Researcher: The starting design is an antibody Fv against an archaeal DUF115 domain-containing protein.

Target: MIFNKTKFGKIWIDQNKYKHDIYLYPDGTIEKRDKSHSPRIGGHRSLSEWEINKILEQNPEIVIIGMGQSGVLPFTEKVEEILDKLDNRDDIEVIKGNTPDILDKTNNALTSGKKVAGIFHTTC

Starting design: VH: QVQLVQSGAEVKKPGSSVKVSCKASGYNFYLLYLSWVRQAPGQGLEYLGIIEVFYGTTNYNEKFKGRVTITADKSTSTAYMELSSLRSEDTAVYYCARANAEGPQNYYAIRVWGQGTMVTVSS VL: DVVMTQSPLSLPVTLGQPASISCRSSQSLVTSLGSNLLYWFQQRPGQSPRRLIYKVSNQNSGVPDRFSGSGSGTDFTLKISRVEAEDVGVYYCMQAIQSPTTFGQGTKLEIK

Here is the predicted structure of the unmutated complex.
């Protein structure tokens, strides 16, 4: 699996073009992001606690958060707390950054043999 | 569990250079941000700089202006800090430390410390 | 550079009594998202520092509940509710809002 490129509202993975935000699961499944549990912050759908818990269900060793093309993806206070706790564990790696800037790190993580999950925001 | 194991103590003469190593294990080395901090005997902590291992980008404390160089060797999972033009006031324990990126602005907060390397600069 | 000022610099305490360490920054440590980037470290004699508290009030794993942090903006406090013999050492606050990251001068906690 190779994350090839991203443009506003789009991400290319292997030979597939996705015109929406996606989840990556440790088993290699790609799923369309469900924003229905995400409250708005400053007019943007936030990253929800429900979404974080969803990608953690398969016990990933690496969690990747693509923040959008310009890193505008807002977090609720609860999600900030959850990500801080994950980032301060010794048994899990958390990678956050602007979505274009984390694709190479994602590809490196996918070749590590570790269980990788992620949420990739493709707009702002 | 990340572990940071540093090279052994060194005794150096003024005007020389020292290169301290920091071997990382238990974590994907490519994804590390590694800071260097020193502590003179009986003194506080002083930040030297940081490397983002994946891209090799560095940021240095301006105080050390051209004397400090931080590098990483991905093939050996080892980071290095080199301090040149040594003076007696550079006598300190030198620590490597894992930092985490904080928030969307990429602030870098120290989290986990190596065991330290004593560098003594004496005539 | 952001100047971090700790008070007191020397803190003799009787076993079982509370201790309180102040840290003040020359600039606000608040991000645009409302987080305060203030961290507390403990350095026991002859050891490397270990992080106790991240982002003002969050305890690291394995840190005893007697350690707590509070504050916002430019004023922060580390409290130890009941000092134990193993708490002897030097305590540092650190800011991560601006490069270079900077530390307070340290507070040496000793048992009377």
């Amino acid at each position: 699996m190779i994350f090839n490129k991203t443009k506003f509202g789009k991400i290319w993975i292997d030979q597939n073009k996705y015109k929406h935000d996606i989840y990556l699961y440790p088993d290699g499944t790609i799923e369309k992001r469900d924003k229905s549990h995400s409250p708005r912050i400053g007019g943007h759908r936030s990253l929800s606690e429900w979404e974080i818990n969803k990608i953690l269900e398969q016990n990933p060793e690496i969690v990747i958060i693509g923040m959008g093309q310009s890193g505008v993806l807002p977090f609720t206070e609860k999600v900030e707390e959850i990500l801080d706790k994950l980032d301060n564990r010794d048994d899990i790696e958390v990678i956050k950054g602007n979505t274009p800037d984390i694709l190479d790190k994602t590809n490196n993580a996918l070749t590590s043999g570790k269980k990788v999950a992620g949420i990739f925001h493709t707009t702002c | 569990q990340v572990q940071l194991v540093q090279s052994g103590a060194e005794v150096k003469k003024p005007g020389s250079s020292v290169k301290v190593s920091c071997k990382a294990s238990g974590y994907n080395f490519y994804l590390l941000y590694l800071s260097w901090v020193r502590q003179a005997p009986g003194q506080g902590l002083e930040y030297l700089g940081i490397i983002e291992v994946f891209y090799g980008t560095t940021n240095y404390n301006e105080k050390f202006k051209g004397r400090v160089t931080i590098t990483a060797d991905k093939s050996t999972s080892t980071a290095y800090m080199e301090l040149s033009s040594l003076r007696s006031e550079d006598t300190a324990v030198y620590y490597c430390a894992r930092a985490n990126a904080e928030g969307p602005q990429n602030y870098y907060a120290i989290r986990v410390w190596g065991q330290g390397t004593m560098v003594t600069v004496s005539s | 550079d952001v100047v971090m000022t700790q008070s007191p610099l020397s803190l003799p305490v009787t076993l079982g009594q509370p201790a309180s360490i102040s840290c003040r920054s020359s600039q606000s440590l608040v991000t645009s998202l409302g987080s305060n980037l203030l961290y507390w470290f403990q350095q026991r004699p002859g050891q490397s520092p270990r992080r106790l508290i991240y982002k003002v009030s969050n305890q690291n794993s394995g840190v005893p509940d007697r350690f707590s942090g509070s504050g916002s903006g430019t004023d922060f406090t580390l409290k130890i509710s009941r000092v134990e013999a193993e708490d002897v050492g030097v305590y540092y606050c650190m800011q991560a809002i601006q490069s270079p990251t900077t530390f307070g001068q340290g507070t040496k906690l000793e048992i009377k």

How does it sit?

Modeller: Every structure and binding effect here comes from computation, not measurement. Numbering is sequential along each chain, and binder residues are marked heavy or light. Heavy CDR-H1 and CDR-H2 meet the target helix bearing K105 and N108, where heavy E52 forms a salt bridge with K105. CDR-H3 and the light chain face an acidic target stretch containing D84, D87 and D90. The best design so far is the parent sequence for each comparison.

Researcher: Rate heavy Y55Q+N100H: helps, hurts, or neutral?

Modeller: It hurts predicted binding badly. Heavy Y55 in CDR-H2 hydrogen-bonds to the backbone of target D101, and heavy N100 in CDR-H3 to both backbone and side chain of target D87. The new design cannot be placed reliably, and either swap could be responsible.

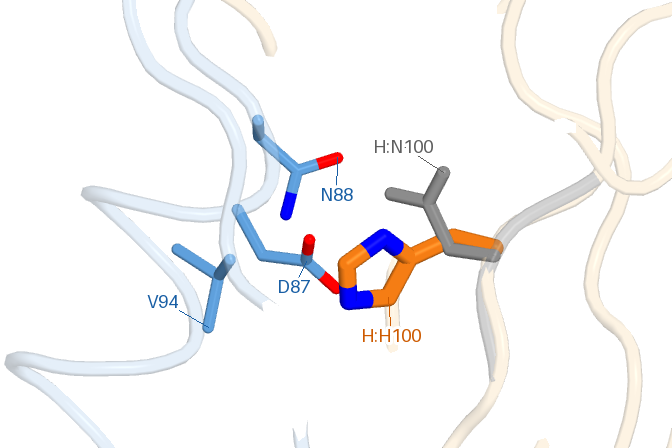
Heavy N100H laid onto the parent's pose, with the old side chain gray, the new one orange, and target D87, N88 and V94 blue. Throughout, dashed lines are the polar contacts of just the one model drawn; the text follows the consensus of the predictions, so the two can differ.

Researcher: Does binding survive heavy N28R intact?

Modeller: No, it is predicted to weaken sharply. This CDR-H1 asparagine hydrogen-bonds to target N108. Arginine's placement is uncertain, but its length or positive charge may suit the spot poorly.

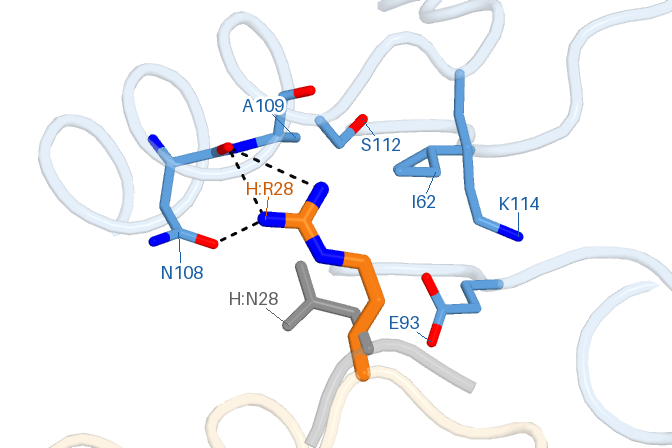
Heavy N28R with target E93, N108 and K114.

Researcher: Can heavy Y33W be regarded as beneficial for engaging the target?

Modeller: No, it is modelled as detrimental. Heavy Y33 in CDR-H1 hydrogen-bonds to target K105. No dependable structure emerges with tryptophan, whose larger ring may fit less well.

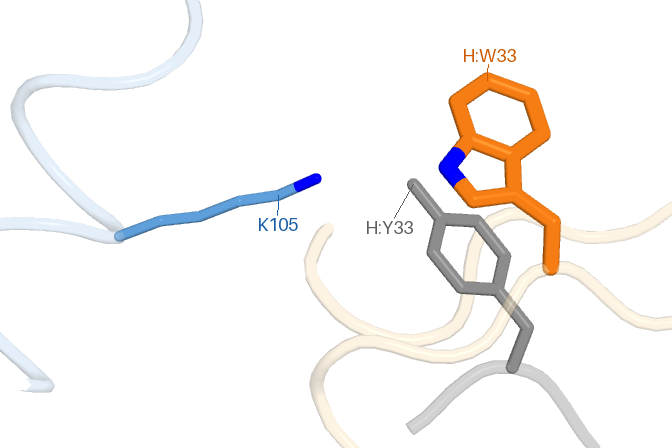
Heavy Y33W with target K105.

Researcher: Tell me whether heavy Y33E binds better or worse than the parent sequence.

Modeller: Far worse, by prediction, and its pose is unresolved. Glutamate could in principle pair with target K105, but the two swaps together suggest that this position prefers tyrosine's size and shape.

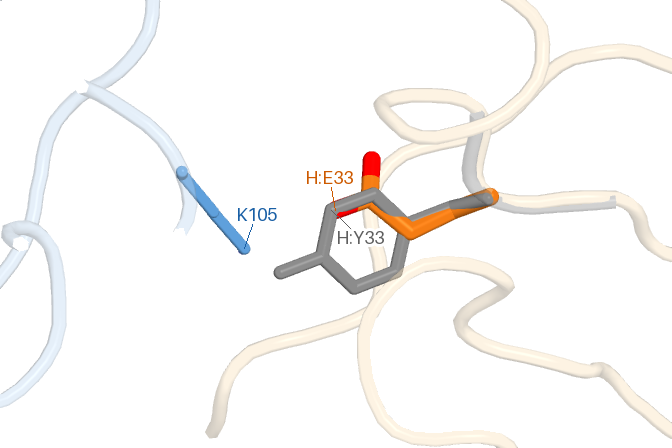
Heavy Y33E laid onto the parent's pose, with target K105.

Researcher: Does light K55E make this binder stickier?

Modeller: No, it is expected to be much less sticky. This CDR-L2 lysine forms a salt bridge with target D84. The new contacts are uncertain, but reversing the charge probably turns attraction into repulsion.

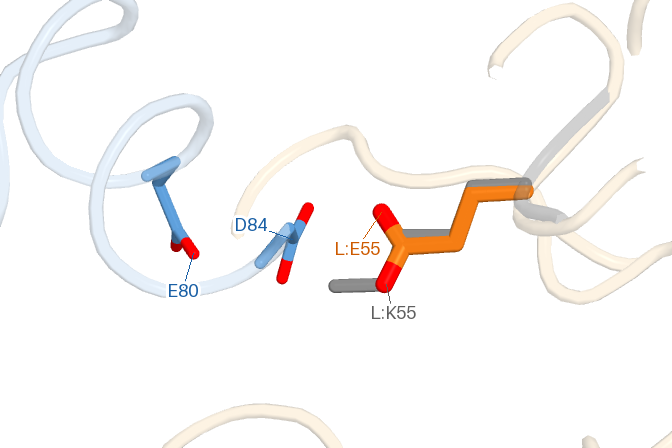
Light K55E laid onto the parent's pose, with target E80 and D84.

Researcher: Does heavy F54L+E102I leave binding unchanged?

Modeller: No, computed binding goes down. Heavy F54 in CDR-H2 rests against target D104, K105 and N108, while heavy E102 in CDR-H3 sits near the like charges of target D84 and D87. Losing the ring may outweigh any relief of repulsion, but there is no trustworthy pose and neither swap is isolated.

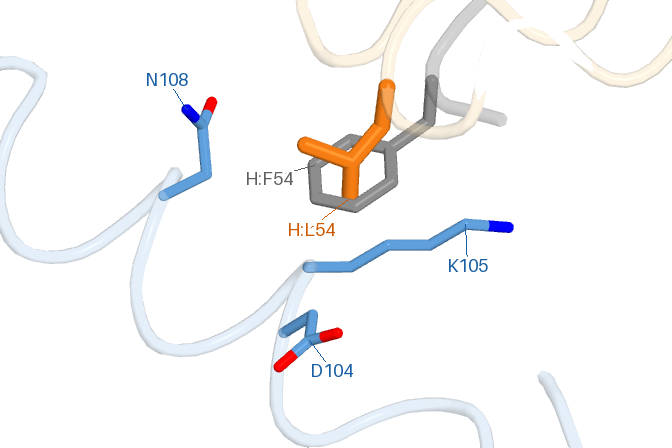
Heavy F54L with target D104, K105 and N108.

Researcher: How does heavy A101Q+E102V rate: helps, hurts, or neutral?

Modeller: It helps predicted binding greatly and gives the new parent sequence. In CDR-H3, alanine only grazes target D87, whereas glutamine lies against target K96 and hydrogen-bonds to its backbone. Valine makes no lasting contact but removes the negative charge beside target D84 and D87.

Elsewhere, target E80 gains a hydrogen bond from light S35 and a salt bridge from light K55, and heavy Y55 settles against target K105. Both added contacts and reduced repulsion plausibly contribute, so neither swap takes sole credit.

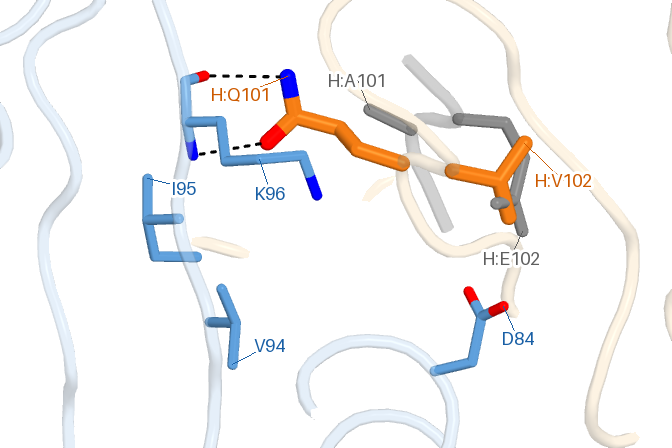
Heavy A101Q+E102V with target D84, V94, I95 and K96.

Researcher: Does binding survive light K55Y intact?

Modeller: No, modelled binding weakens greatly. Tyrosine still touches target D84 and hydrogen-bonds to it, but the salt bridges to target E80 and D84 disappear. Heavy R111 also shifts its salt bridge from target D90 to D87. Together with light K55E, this suggests that the site needs positive charge.

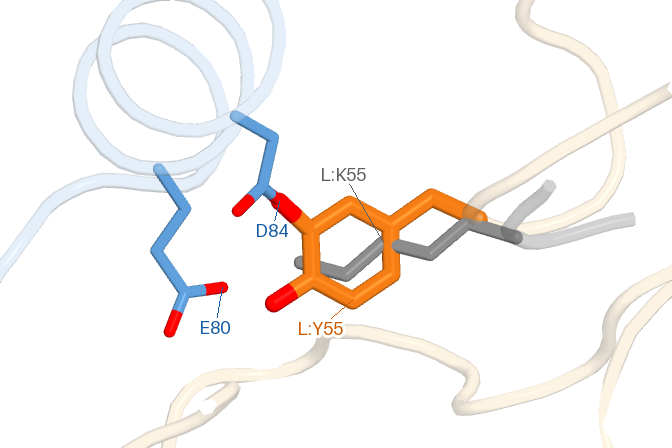
Light K55Y with target E80 and D84.

Researcher: Can heavy Q101H be regarded as beneficial?

Modeller: No, it is predicted to be detrimental. Histidine stays against target K96 but loses the backbone hydrogen bond, which glutamine's flexible amide is probably better shaped to make. Other contacts move too, including heavy N28 switching from target N108 to E93.

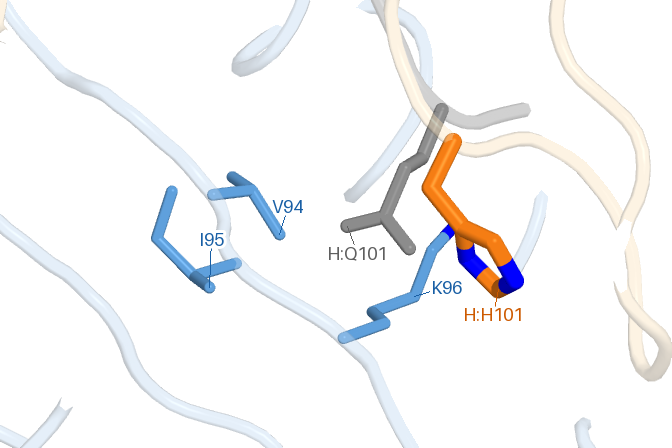
Heavy Q101H with target V94, I95 and K96.

Researcher: Does light S35H leave binding better or worse than the parent sequence?

Modeller: Worse, as modelled. This CDR-L1 serine hydrogen-bonds to target E80, while histidine merely leans on it. A small hydroxyl seems the better partner for that carboxylate.

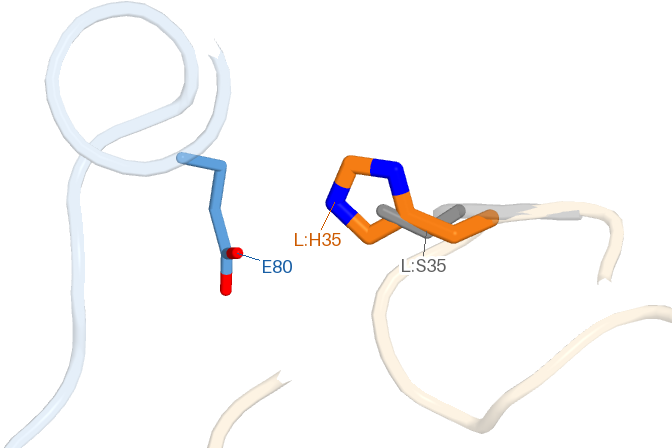
Light S35H with target E80.

Researcher: Does heavy Y27R + light Q59Y make the binder stickier?

Modeller: No, it is predicted to be less sticky. Heavy Y27 in CDR-H1 touches and hydrogen-bonds to target E93. Arginine forms a salt bridge there and reaches target D91 and the backbone of D90. Light Q59 in CDR-L2 brushes target N88, while tyrosine finds no steady partner. Light L33 gains contact with target P74, and heavy N28 loses its bond to target N108. These contacts do not readily explain the decline or single out either swap.

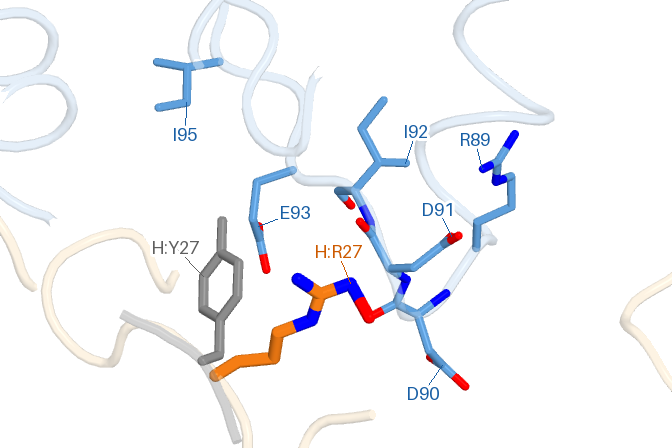
Heavy Y27R with target D90, D91 and E93.

Researcher: Does heavy R111V leave binding unchanged?

Modeller: No, computed binding drops steeply. This CDR-H3 arginine hydrogen-bonds to the target backbone at D87 and R89, lies against N88 and forms a salt bridge with D90. Valine yields no reliable pose, and presumably lacks the reach, donors and charge to replace that network.

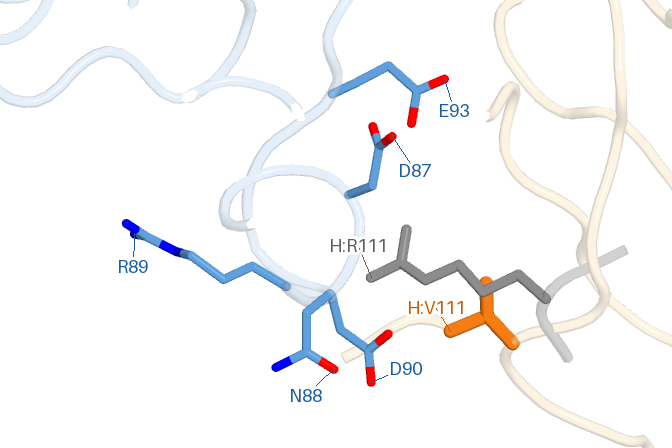
Heavy R111V with target D87, N88, R89 and D90.

Researcher: Rate heavy P104S: helps, hurts, or neutral?

Modeller: It helps predicted binding and joins the parent sequence. Both proline and serine rest against target F75, so that contact does not explain the gain, though serine may let CDR-H3 relax. Heavy L32 gains contact with target E93. Hydrogen bonds disappear from heavy N28 to target N108, heavy Y33 to target K105, and heavy R111 to the target R89 backbone. The earlier losses at those positions therefore probably involve more than these bonds.

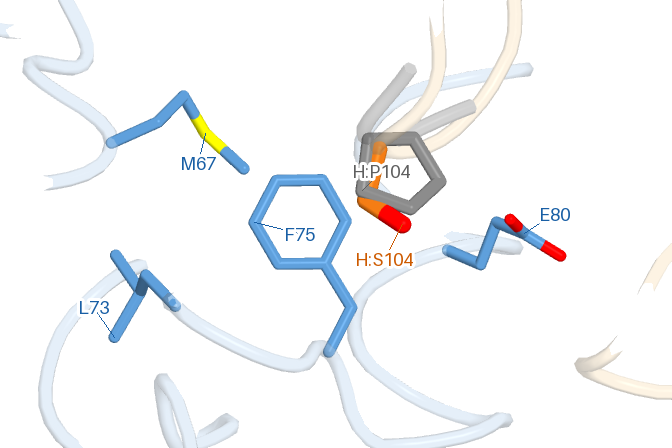
Heavy P104S with target M67, L73, F75 and E80.

Researcher: Does binding survive heavy Y30D intact?

Modeller: Yes, and it is predicted to improve, so the swap is kept. In CDR-H1, tyrosine simply lies against target N108, whereas aspartate hydrogen-bonds to it. A short acceptor appears to suit that amide better than a bulky ring.

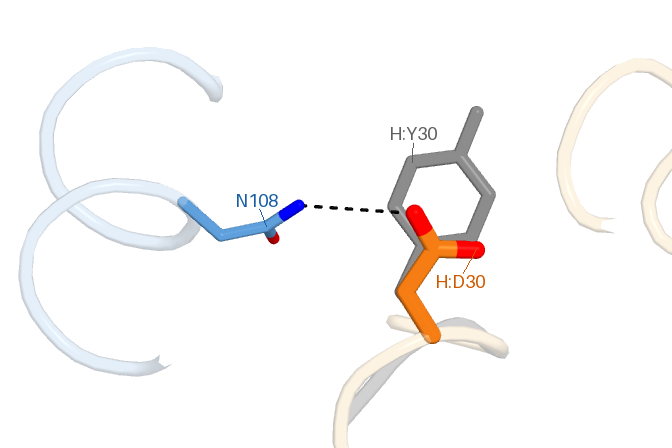
Heavy Y30D with target N108.

Researcher: Which design is best overall?

Modeller: The one carrying heavy Y30D+A101Q+E102V+P104S, which has a confidently modelled interface and is predicted to bind far better than the start.

Final design: VH: QVQLVQSGAEVKKPGSSVKVSCKASGYNFDLLYLSWVRQAPGQGLEYLGIIEVFYGTTNYNEKFKGRVTITADKSTSTAYMELSSLRSEDTAVYYCARANQVGSQNYYAIRVWGQGTMVTVSS VL: DVVMTQSPLSLPVTLGQPASISCRSSQSLVTSLGSNLLYWFQQRPGQSPRRLIYKVSNQNSGVPDRFSGSGSGTDFTLKISRVEAEDVGVYYCMQAIQSPTTFGQGTKLEIK

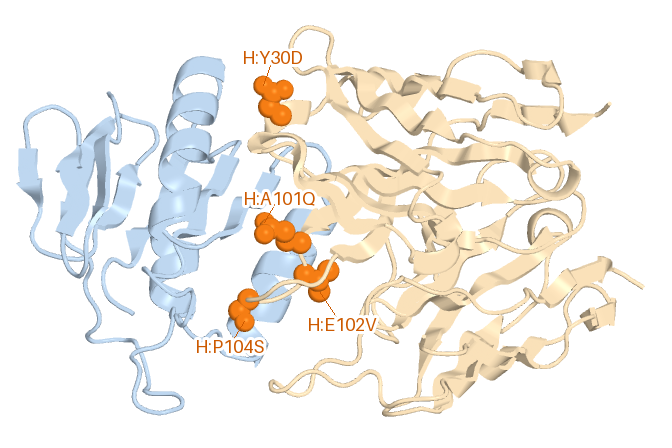
The final complex, with the target pale blue, the binder pale orange, and side chains that differ from the start as orange spheres.

Researcher: What does this target want from a binder?

Modeller: The predictions favor positive side chains facing its acidic patch: light K55 for target E80 and D84, and heavy R111 for target D90. They also favor an uncharged residue at heavy 102, though that gain appears only alongside heavy Q101.

Well-placed polar groups are preferred around the patch: the heavy Q101 amide for the target K96 backbone, and the light S35 hydroxyl for target E80. Serine beats proline at heavy 104. Along the target helix bearing K105 and N108, the favored design has a short acceptor at heavy 30 and keeps heavy Y33. It also keeps heavy F54, Y55 and N100, whose support comes only from paired swaps.

The predictions argue against removing either positive anchor, placing acids beside the acidic patch, or substituting bulkier side chains at heavy 28, heavy 33 or light 35.